Side-chain substitutions in a minibinder against an SCP2 domain

The target was the SCP2 sterol-binding domain-containing protein from Parasphingorhabdus.

Target sequence: MSEVADQIIASIKPHLIEDATIGGTIKVDMGDSGTIYFDGTSAPASITSADDPADATMVCSAETFAGIMKGEVDGIRAVMTGKLAVKGNMVLAGKLGNLFAKS

Starting binder: EEEEEEELLALIRILERQIEEARRRIEAYKRRIFGGDDDDDDDDDDDIRERLAFAAAKVVYSFYKLLYIILRARL

The predicted pose of the binder on its target:
Amino acid sequence: MSEVADQIIASIKPHLIEDATIGGTIKVDMGDSGTIYFDGTSAPASITSADDPADATMVCSAETFAGIMKGEVDGIRAVMTGKLAVKGNMVLAGKLGNLFAKS
Amino acid sequence: EEEEEEELLALIRILERQIEEARRRIEAYKRRIFGGDDDDDDDDDDDIRERLAFAAAKVVYSFYKLLYIILRARL
């Protein structure tokens, strides 16, 4: 269900930079864990659990996700080999982190 | 309970190292792409691969940063 997605959204909203934009929308599809939709076209960014079309979509299996978390899977290699799939505007997807302050 | 917190801290340490490594990889790719070598016209496929790796590193950096925030919030 989307319980995991709701927890994630609540956890990351306070870290949004008030005046940061990325000029587009990014969706993160976590499979069974749900979907997180970032609307970075205006500041502050909107974060929801919507499963709407986005300018960029990042798709990651639970196995790849876990391997990346544990440091067992090289994230750059995962992107290059398609295990962490990036659909649409990859440059925009790389800007996702610009929405969040480094705490 | 306490075991969960220790596991979260361990994952956070791994992510901190991965974020730092991704940042260093981004800087290395940036230096190679903008530094320019003598063979800049002959290997268009290698240049495209390097630019893709640069973009991939940025995506990974953003992804790790997001995970870091999530794990820290669970403490």
């Amino acid at each position: 269900m989307s319980e995991v997605a709701d927890q994630i959204i609540a956890s990351i909203k306070p870290h949004l930079i008030e005046d940061a934009t990325i000029g587009g929308t990014i969706k993160v599809d976590m499979g069974d864990s749900g979907t997180i939709y970032f609307d970075g076209t205006s500041a502050p960014a909107s974060i929801t659990s919507a499963d709407d079309p986005a300018d960029a979509t990042m798709v990651c299996s639970a196995e790849t996700f876990a391997g990346i978390m544990k440091g067992e899977v090289d994230g750059i290699r995962a992107v290059m080999t398609g295990k962490l799939a990036v659909k649409g505007n990859m440059v925009l997807a790389g800007k996702l982190g610009n929405l969040f302050a480094k705490s | 309970e306490e075991e969960e917190e220790e596991e979260l801290l361990a994952l956070i340490r791994i992510l901190e190292r991965q974020i730092e490594e991704a940042r260093r990889r981004i800087e290395a790719y940036k230096r190679r792409i903008f530094g320019g070598d003598d063979d800049d016209d002959d290997d268009d496929d290698d240049d495209i691969r390097e630019r893709l790796a640069f973009a991939a590193a940025k995506v990974v950096y953003s992804f790790y940063k997001l995970l870091y925030i999530i794990l820290r919030a669970r403490l």

All structures and binding effects here were computed, and only experiments could confirm them.

The first candidate, L11F+I70P, ranked lower than the start, which remained the working design. Binder L11, in helix 1, had touched target M69, and I70, in helix 2, had touched target I8. The variant could not be placed reliably. Proline lacks the backbone NH a helix needs, making it the likelier cause, though it was not tried alone.

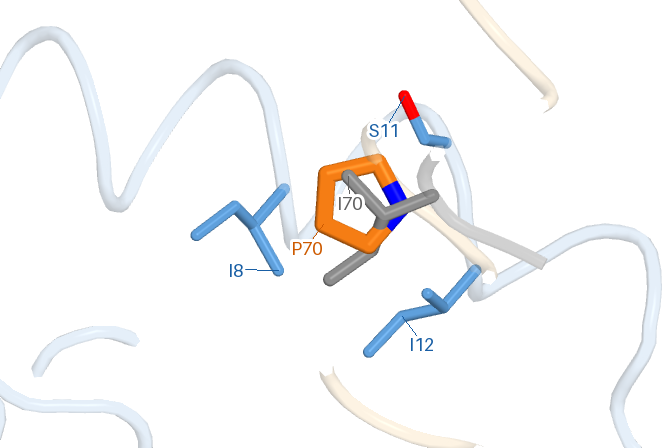
I70P laid onto the earlier pose near target I8, S11 and I12, with the old side chain gray, the new one orange and target residues blue. Throughout, dashed lines are the polar contacts of just the one model drawn; the description keeps to bonds found in a majority of the models.

With L11W+Q18R+A53R+L67I, predicted binding was improved. Binder Q18 had only grazed target G71, whereas the longer arginine hydrogen-bonded to the target backbone at I68 and M69. R53 rested against target M80, which alanine had hardly reached. W11 stayed on target M69, while I67 left it but kept target F65. The added reach of the arginines may have helped, and all four substitutions were carried forward.

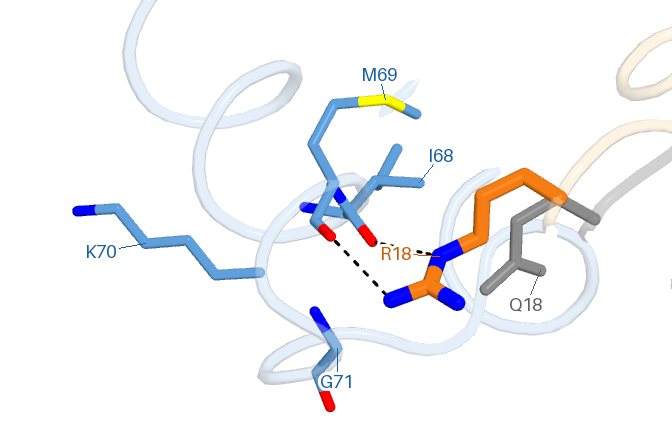
Q18R beside target I68, M69, K70 and G71.

R18F+V59Y+I69L+R74I ranked far lower, leaving no dependable binding geometry. Phenylalanine could not supply the hydrogen bonds of binder R18, and tyrosine was plausibly too large for the space V59 occupied among target M58, M90 and A93. I69L also reshaped a side chain that had met target I12, H15 and F100.

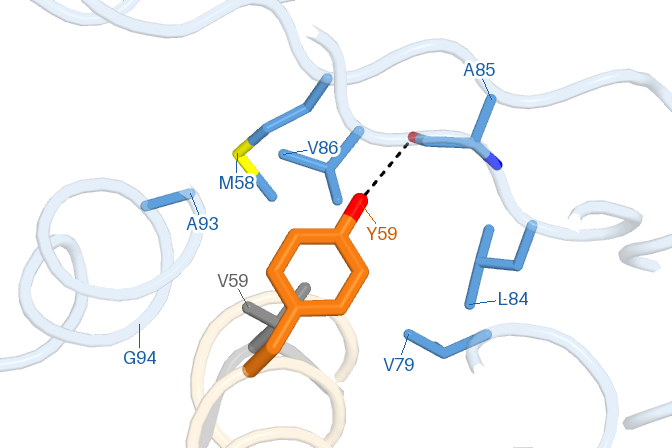
V59Y among target M58, V79, V86 and A93.

The modelled interface deteriorated sharply with S62M+K65L. Binder S62 had hydrogen-bonded to the target backbone at G94 and G97, and binder K65 to that of G97. Methionine offered only packing against target L96 and G97, and leucine just brushed target F100. Trading these polar bonds for nonpolar contact probably caused the drop.

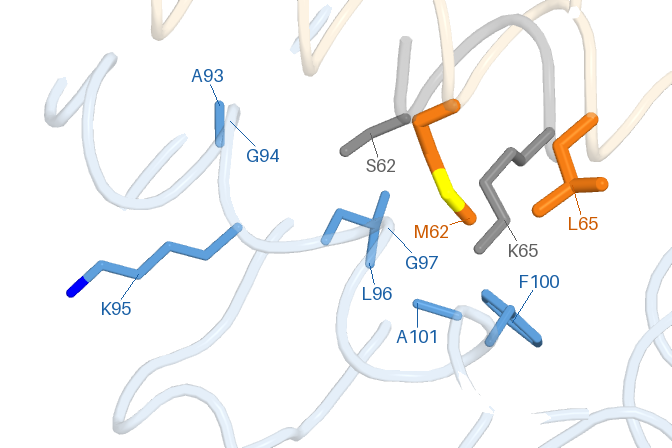
S62M+K65L near target G94, L96, G97 and F100.

L52W+V59A reduced predicted binding. The tryptophan added target M90 to the existing M80 contact, but the alanine gave up target M58 and M90, retaining A93. Between them in helix 2, binder A56 lost target V79 and M80, so the packing lost may have outweighed that gained.

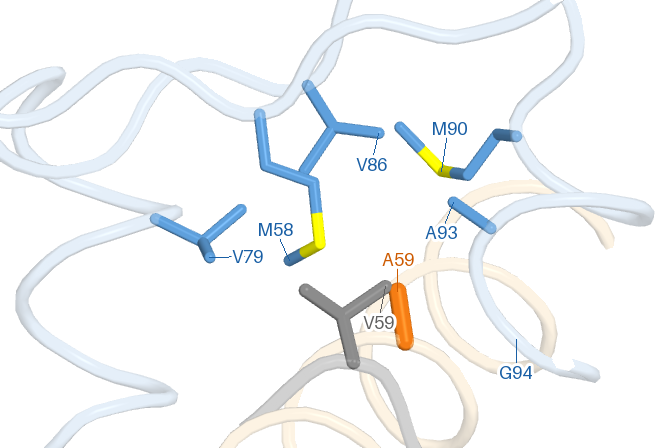
V59A with target M58, M90 and A93.

F54Y+A55L+V59A ranked higher and became the working design. Binder L55 covered target M90 and V91, where alanine had reached only M90, while position 54 made no lasting contact either way. A59 again kept just target A93. As V59A had now appeared in both a loss and a gain, the broader hydrophobic contact at 55 was a plausible explanation, though not an isolated one.

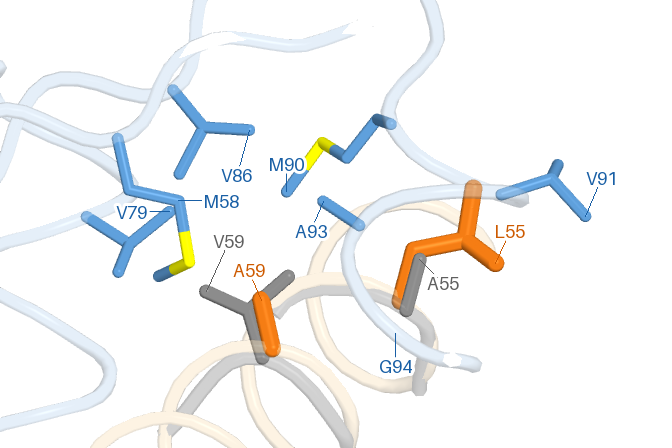
V59A and A55L near target M90, V91 and A93.

Predicted binding fell steeply with L52F+K58E+S62T. Although binder F52 spread over target V79, M80 and M90, T62 lost the hydrogen bond to target G97 while keeping the one to G94. Threonine's extra methyl may have hindered placement of the hydroxyl. E58 still touched target G94, but its reversed charge could also have mattered.

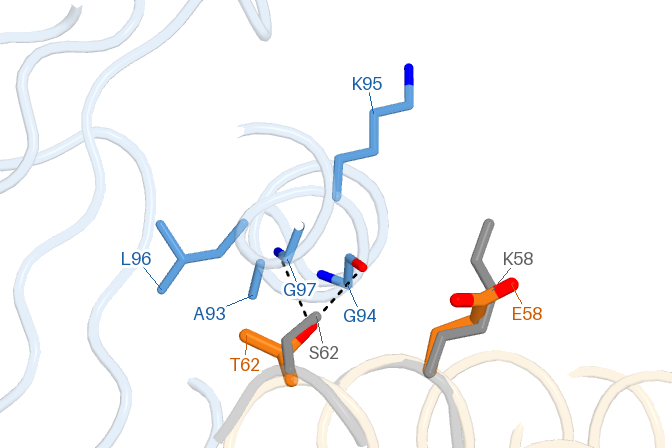
S62T and K58E beside target G94, K95, L96 and G97.

R74M left predicted binding essentially unchanged and was not kept. Neither side chain, near the binder's C-terminus, had a persistent partner on the target.

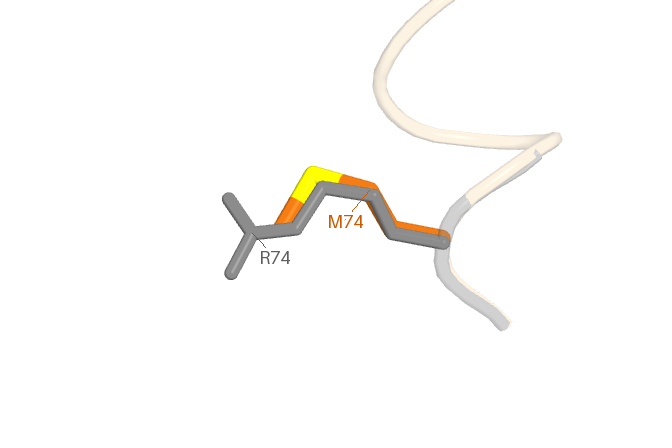
R74M, with no target residue near enough to draw.

L52D+I67L ranked lower. The two positions still met target M80 and F65, respectively, but binder R18 lost its hold on target M69. Since I67L merely restored the starting residue, the likelier problem was a carboxylate set against a nonpolar methionine.

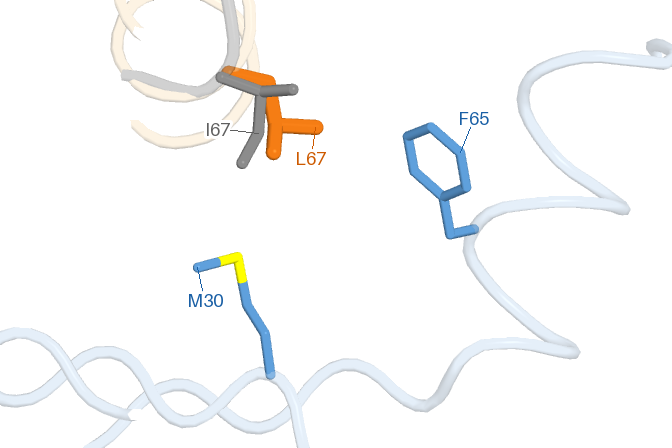
I67L next to target M30 and F65.

For L52M+A59G+S62V+L66Q, predicted binding was greatly reduced, and no credible complex emerged. Binder L66 had nestled among target I12, V28, F38 and F100, an unpromising home for a polar amide. Valine also removed the hydroxyl at 62, and glycine could have loosened helix 2.

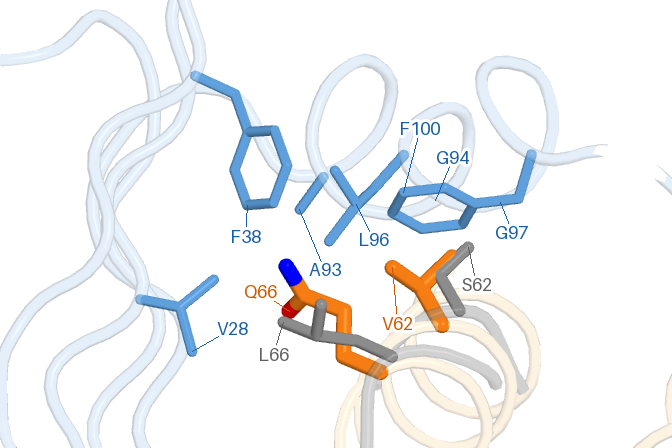
L66Q and S62V overlaid on the earlier pose, with target V28, F38, G94, G97 and F100.

K65R+L66I+I69A also ranked far lower, its position on the target uncertain. Binder K65 had been only marginally engaged by then, so the other substitutions seemed more telling. Isoleucine moved the branch point at 66, and alanine removed most of the side chain that had met target I12, H15 and F100.

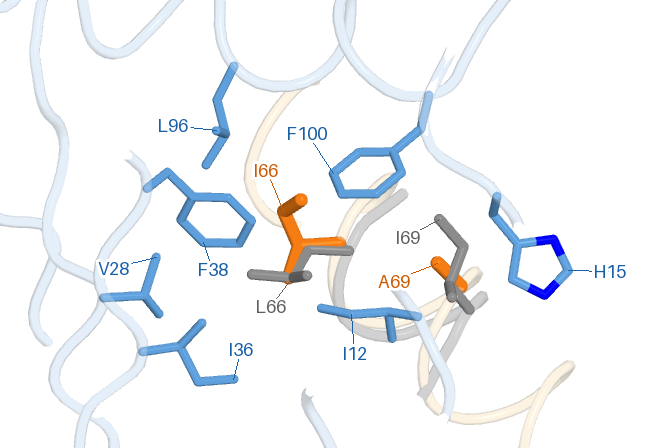
L66I and I69A among target I12, H15, F38 and F100.

A59S alone made the modelled interface deteriorate severely, with no trustworthy pose remaining. Binder A59 had sat against target A93 in largely nonpolar surroundings. Since the larger valine had been accommodated there, size seemed a less likely cause than burying an unpartnered hydroxyl.

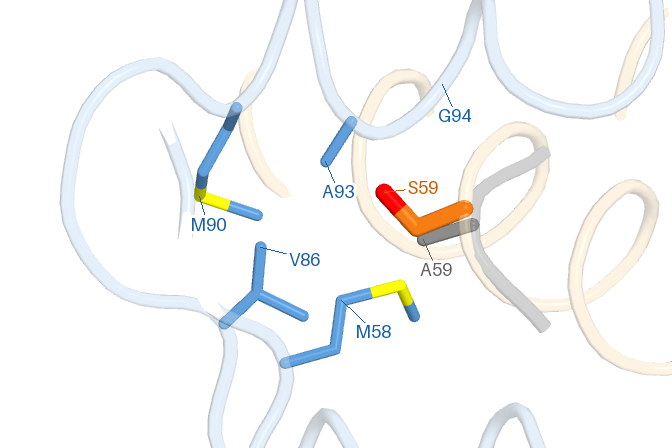
A59S surrounded by target M58, V86, M90 and A93.

R18M ranked about level with the working design and was not adopted. Methionine still lay against target M69 but lost the backbone hydrogen bonds, while binder V60 and F63 picked up target I76 and M30, respectively. Either those bonds contributed little or the new packing offset their loss.

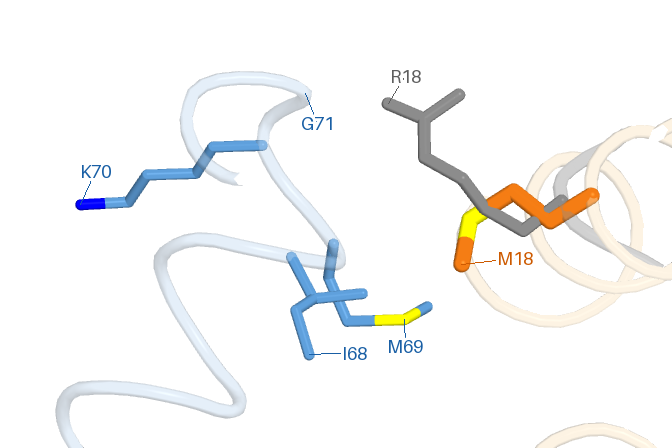
R18M beside target I68, M69, K70 and G71.

With R25V+R53W+A57G+S62T, predicted binding dropped substantially, and the binder shifted on the target. R25V removed a salt bridge to target D74, and G57 lost target I76, although W53 reached it. T62 touched target M58 and A93 instead of bonding to the G94 and G97 backbone. Losing polar anchors on both helices may have allowed the shift.

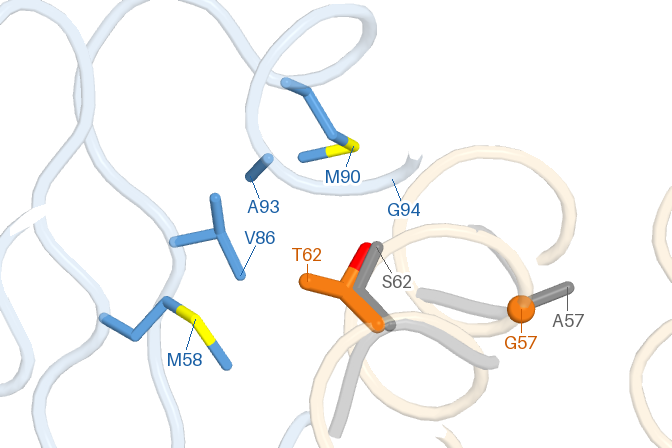
S62T and A57G near target M58, A93 and G94, with the old binder laid onto the new pose.

L66W ranked far lower, and the binder no longer settled into a reliable position. Tryptophan is hydrophobic too, so this single substitution suggested that the pocket formed by target I12, V28, F38 and F100 had room for leucine but not for an indole ring.

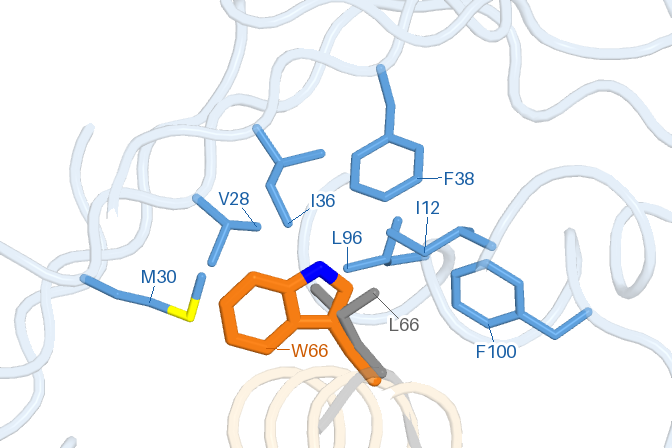
L66W superimposed on the earlier pose, among target I12, V28, F38 and F100.

The modelled interface improved with A57I, which joined the working design. Isoleucine kept alanine's contact with target I76 and extended to M80, probably covering that hydrophobic helix face better. Contacts along binder helix 1 changed too: W11, I14 and L15 left target M69, W11 found target K70, and I14 and R18 engaged target G71.

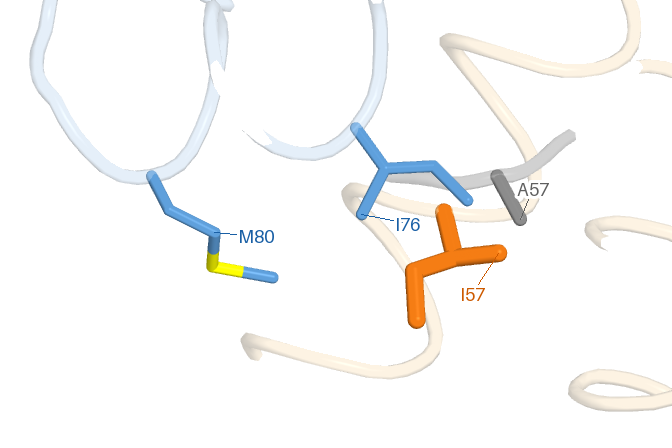
A57I against target I76 and M80.

L52W+F63L ranked higher, and both substitutions were kept. Binder L52 had by now only skimmed target M90, whereas tryptophan lay across M80 and M90. The smaller L63 retained target M58 and L84 but released F65 and I68, so its contacts showed no obvious benefit. L52W had earlier ranked lower alongside V59A, suggesting that any advantage depended on its neighbours.

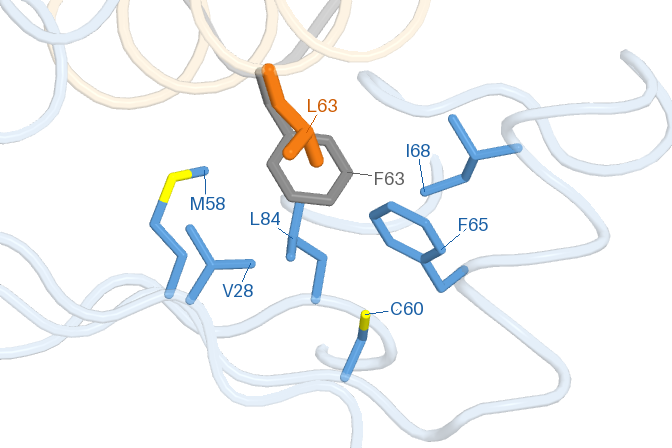
F63L with target M58, F65, I68 and L84.

A56I+S62F+I69V greatly reduced predicted binding and left the pose unresolved. Phenylalanine could not reproduce serine's hydrogen bonds to target G94 and G97 and probably crowded them. Added bulk against target V79 at 56, or a shorter reach toward target I12, H15 and F100 at 69, may have contributed.

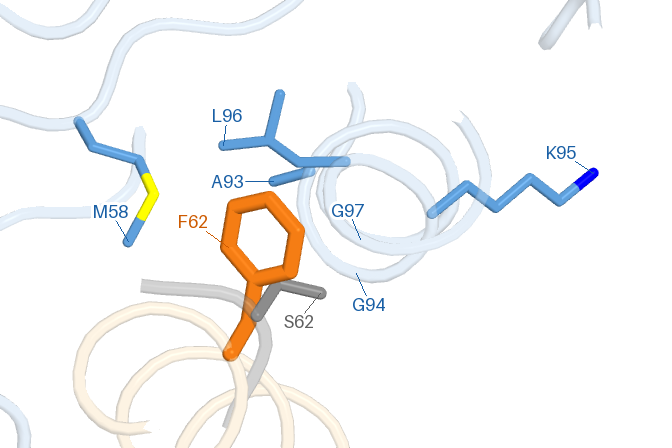
S62F placed on the earlier pose beside target G94, L96 and G97.

G35E+D41G made no appreciable difference to predicted binding and was left out. Binder positions 35, in helix 1, and 41, in the loop, had no sustained target contact before or after.

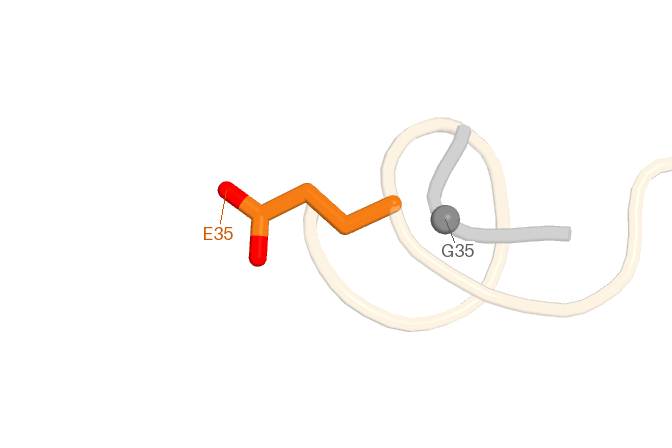
G35E, with no target residue within drawing distance.

The best design overall ranked far higher than the start and had a confidently predicted interface. It carried L11W+Q18R+L52W+A53R+F54Y+A55L+A57I+V59A+F63L+L67I.

Final binder: EEEEEEELLAWIRILERRIEEARRRIEAYKRRIFGGDDDDDDDDDDDIRERWRYLAIKAVYSLYKLIYIILRARL

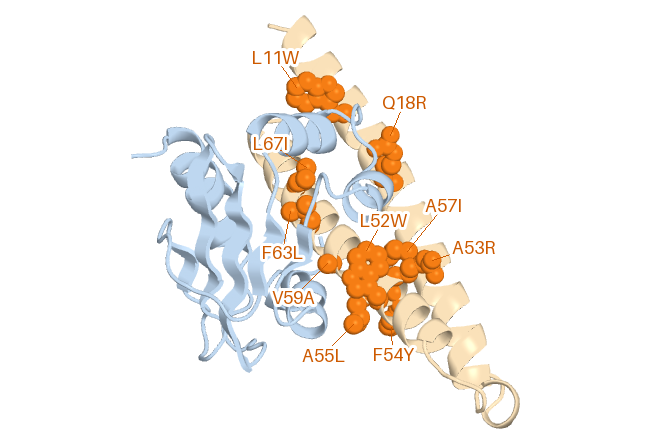
The final complex, with the target pale blue, the binder pale orange and side chains that differ from the start as orange spheres.

The predictions favored a mostly hydrophobic helix 2, with side chains sized to each site. Extra bulk suited the target's I76, M80, M90 and V91 surface, covered by binder W52, R53, L55 and I57, although only I57 was shown to help alone. Elsewhere they favored a small nonpolar residue at 59 facing target A93, leucine at 66 against target I12, F38 and F100, and isoleucine at 69 beside it. Serine at 62 supplied bonds to the target's G94 and G97 backbone. Every candidate that changed 62 or 69 ranked far lower, though always with other substitutions present. Binder V60, L63, Y64 and I67 filled out the middle of the interface, while helix 1 added W11, R25 and position 18, where arginine and methionine fared alike.

The clearest things to avoid, by these predictions, were a hydroxyl at 59 and a large ring at 66. Combined substitutions also argued against replacing S62, putting an acid at 52, or introducing proline or glycine into helix 2. Changes away from the interface, at 35, 41 and 74, brought no predicted gain.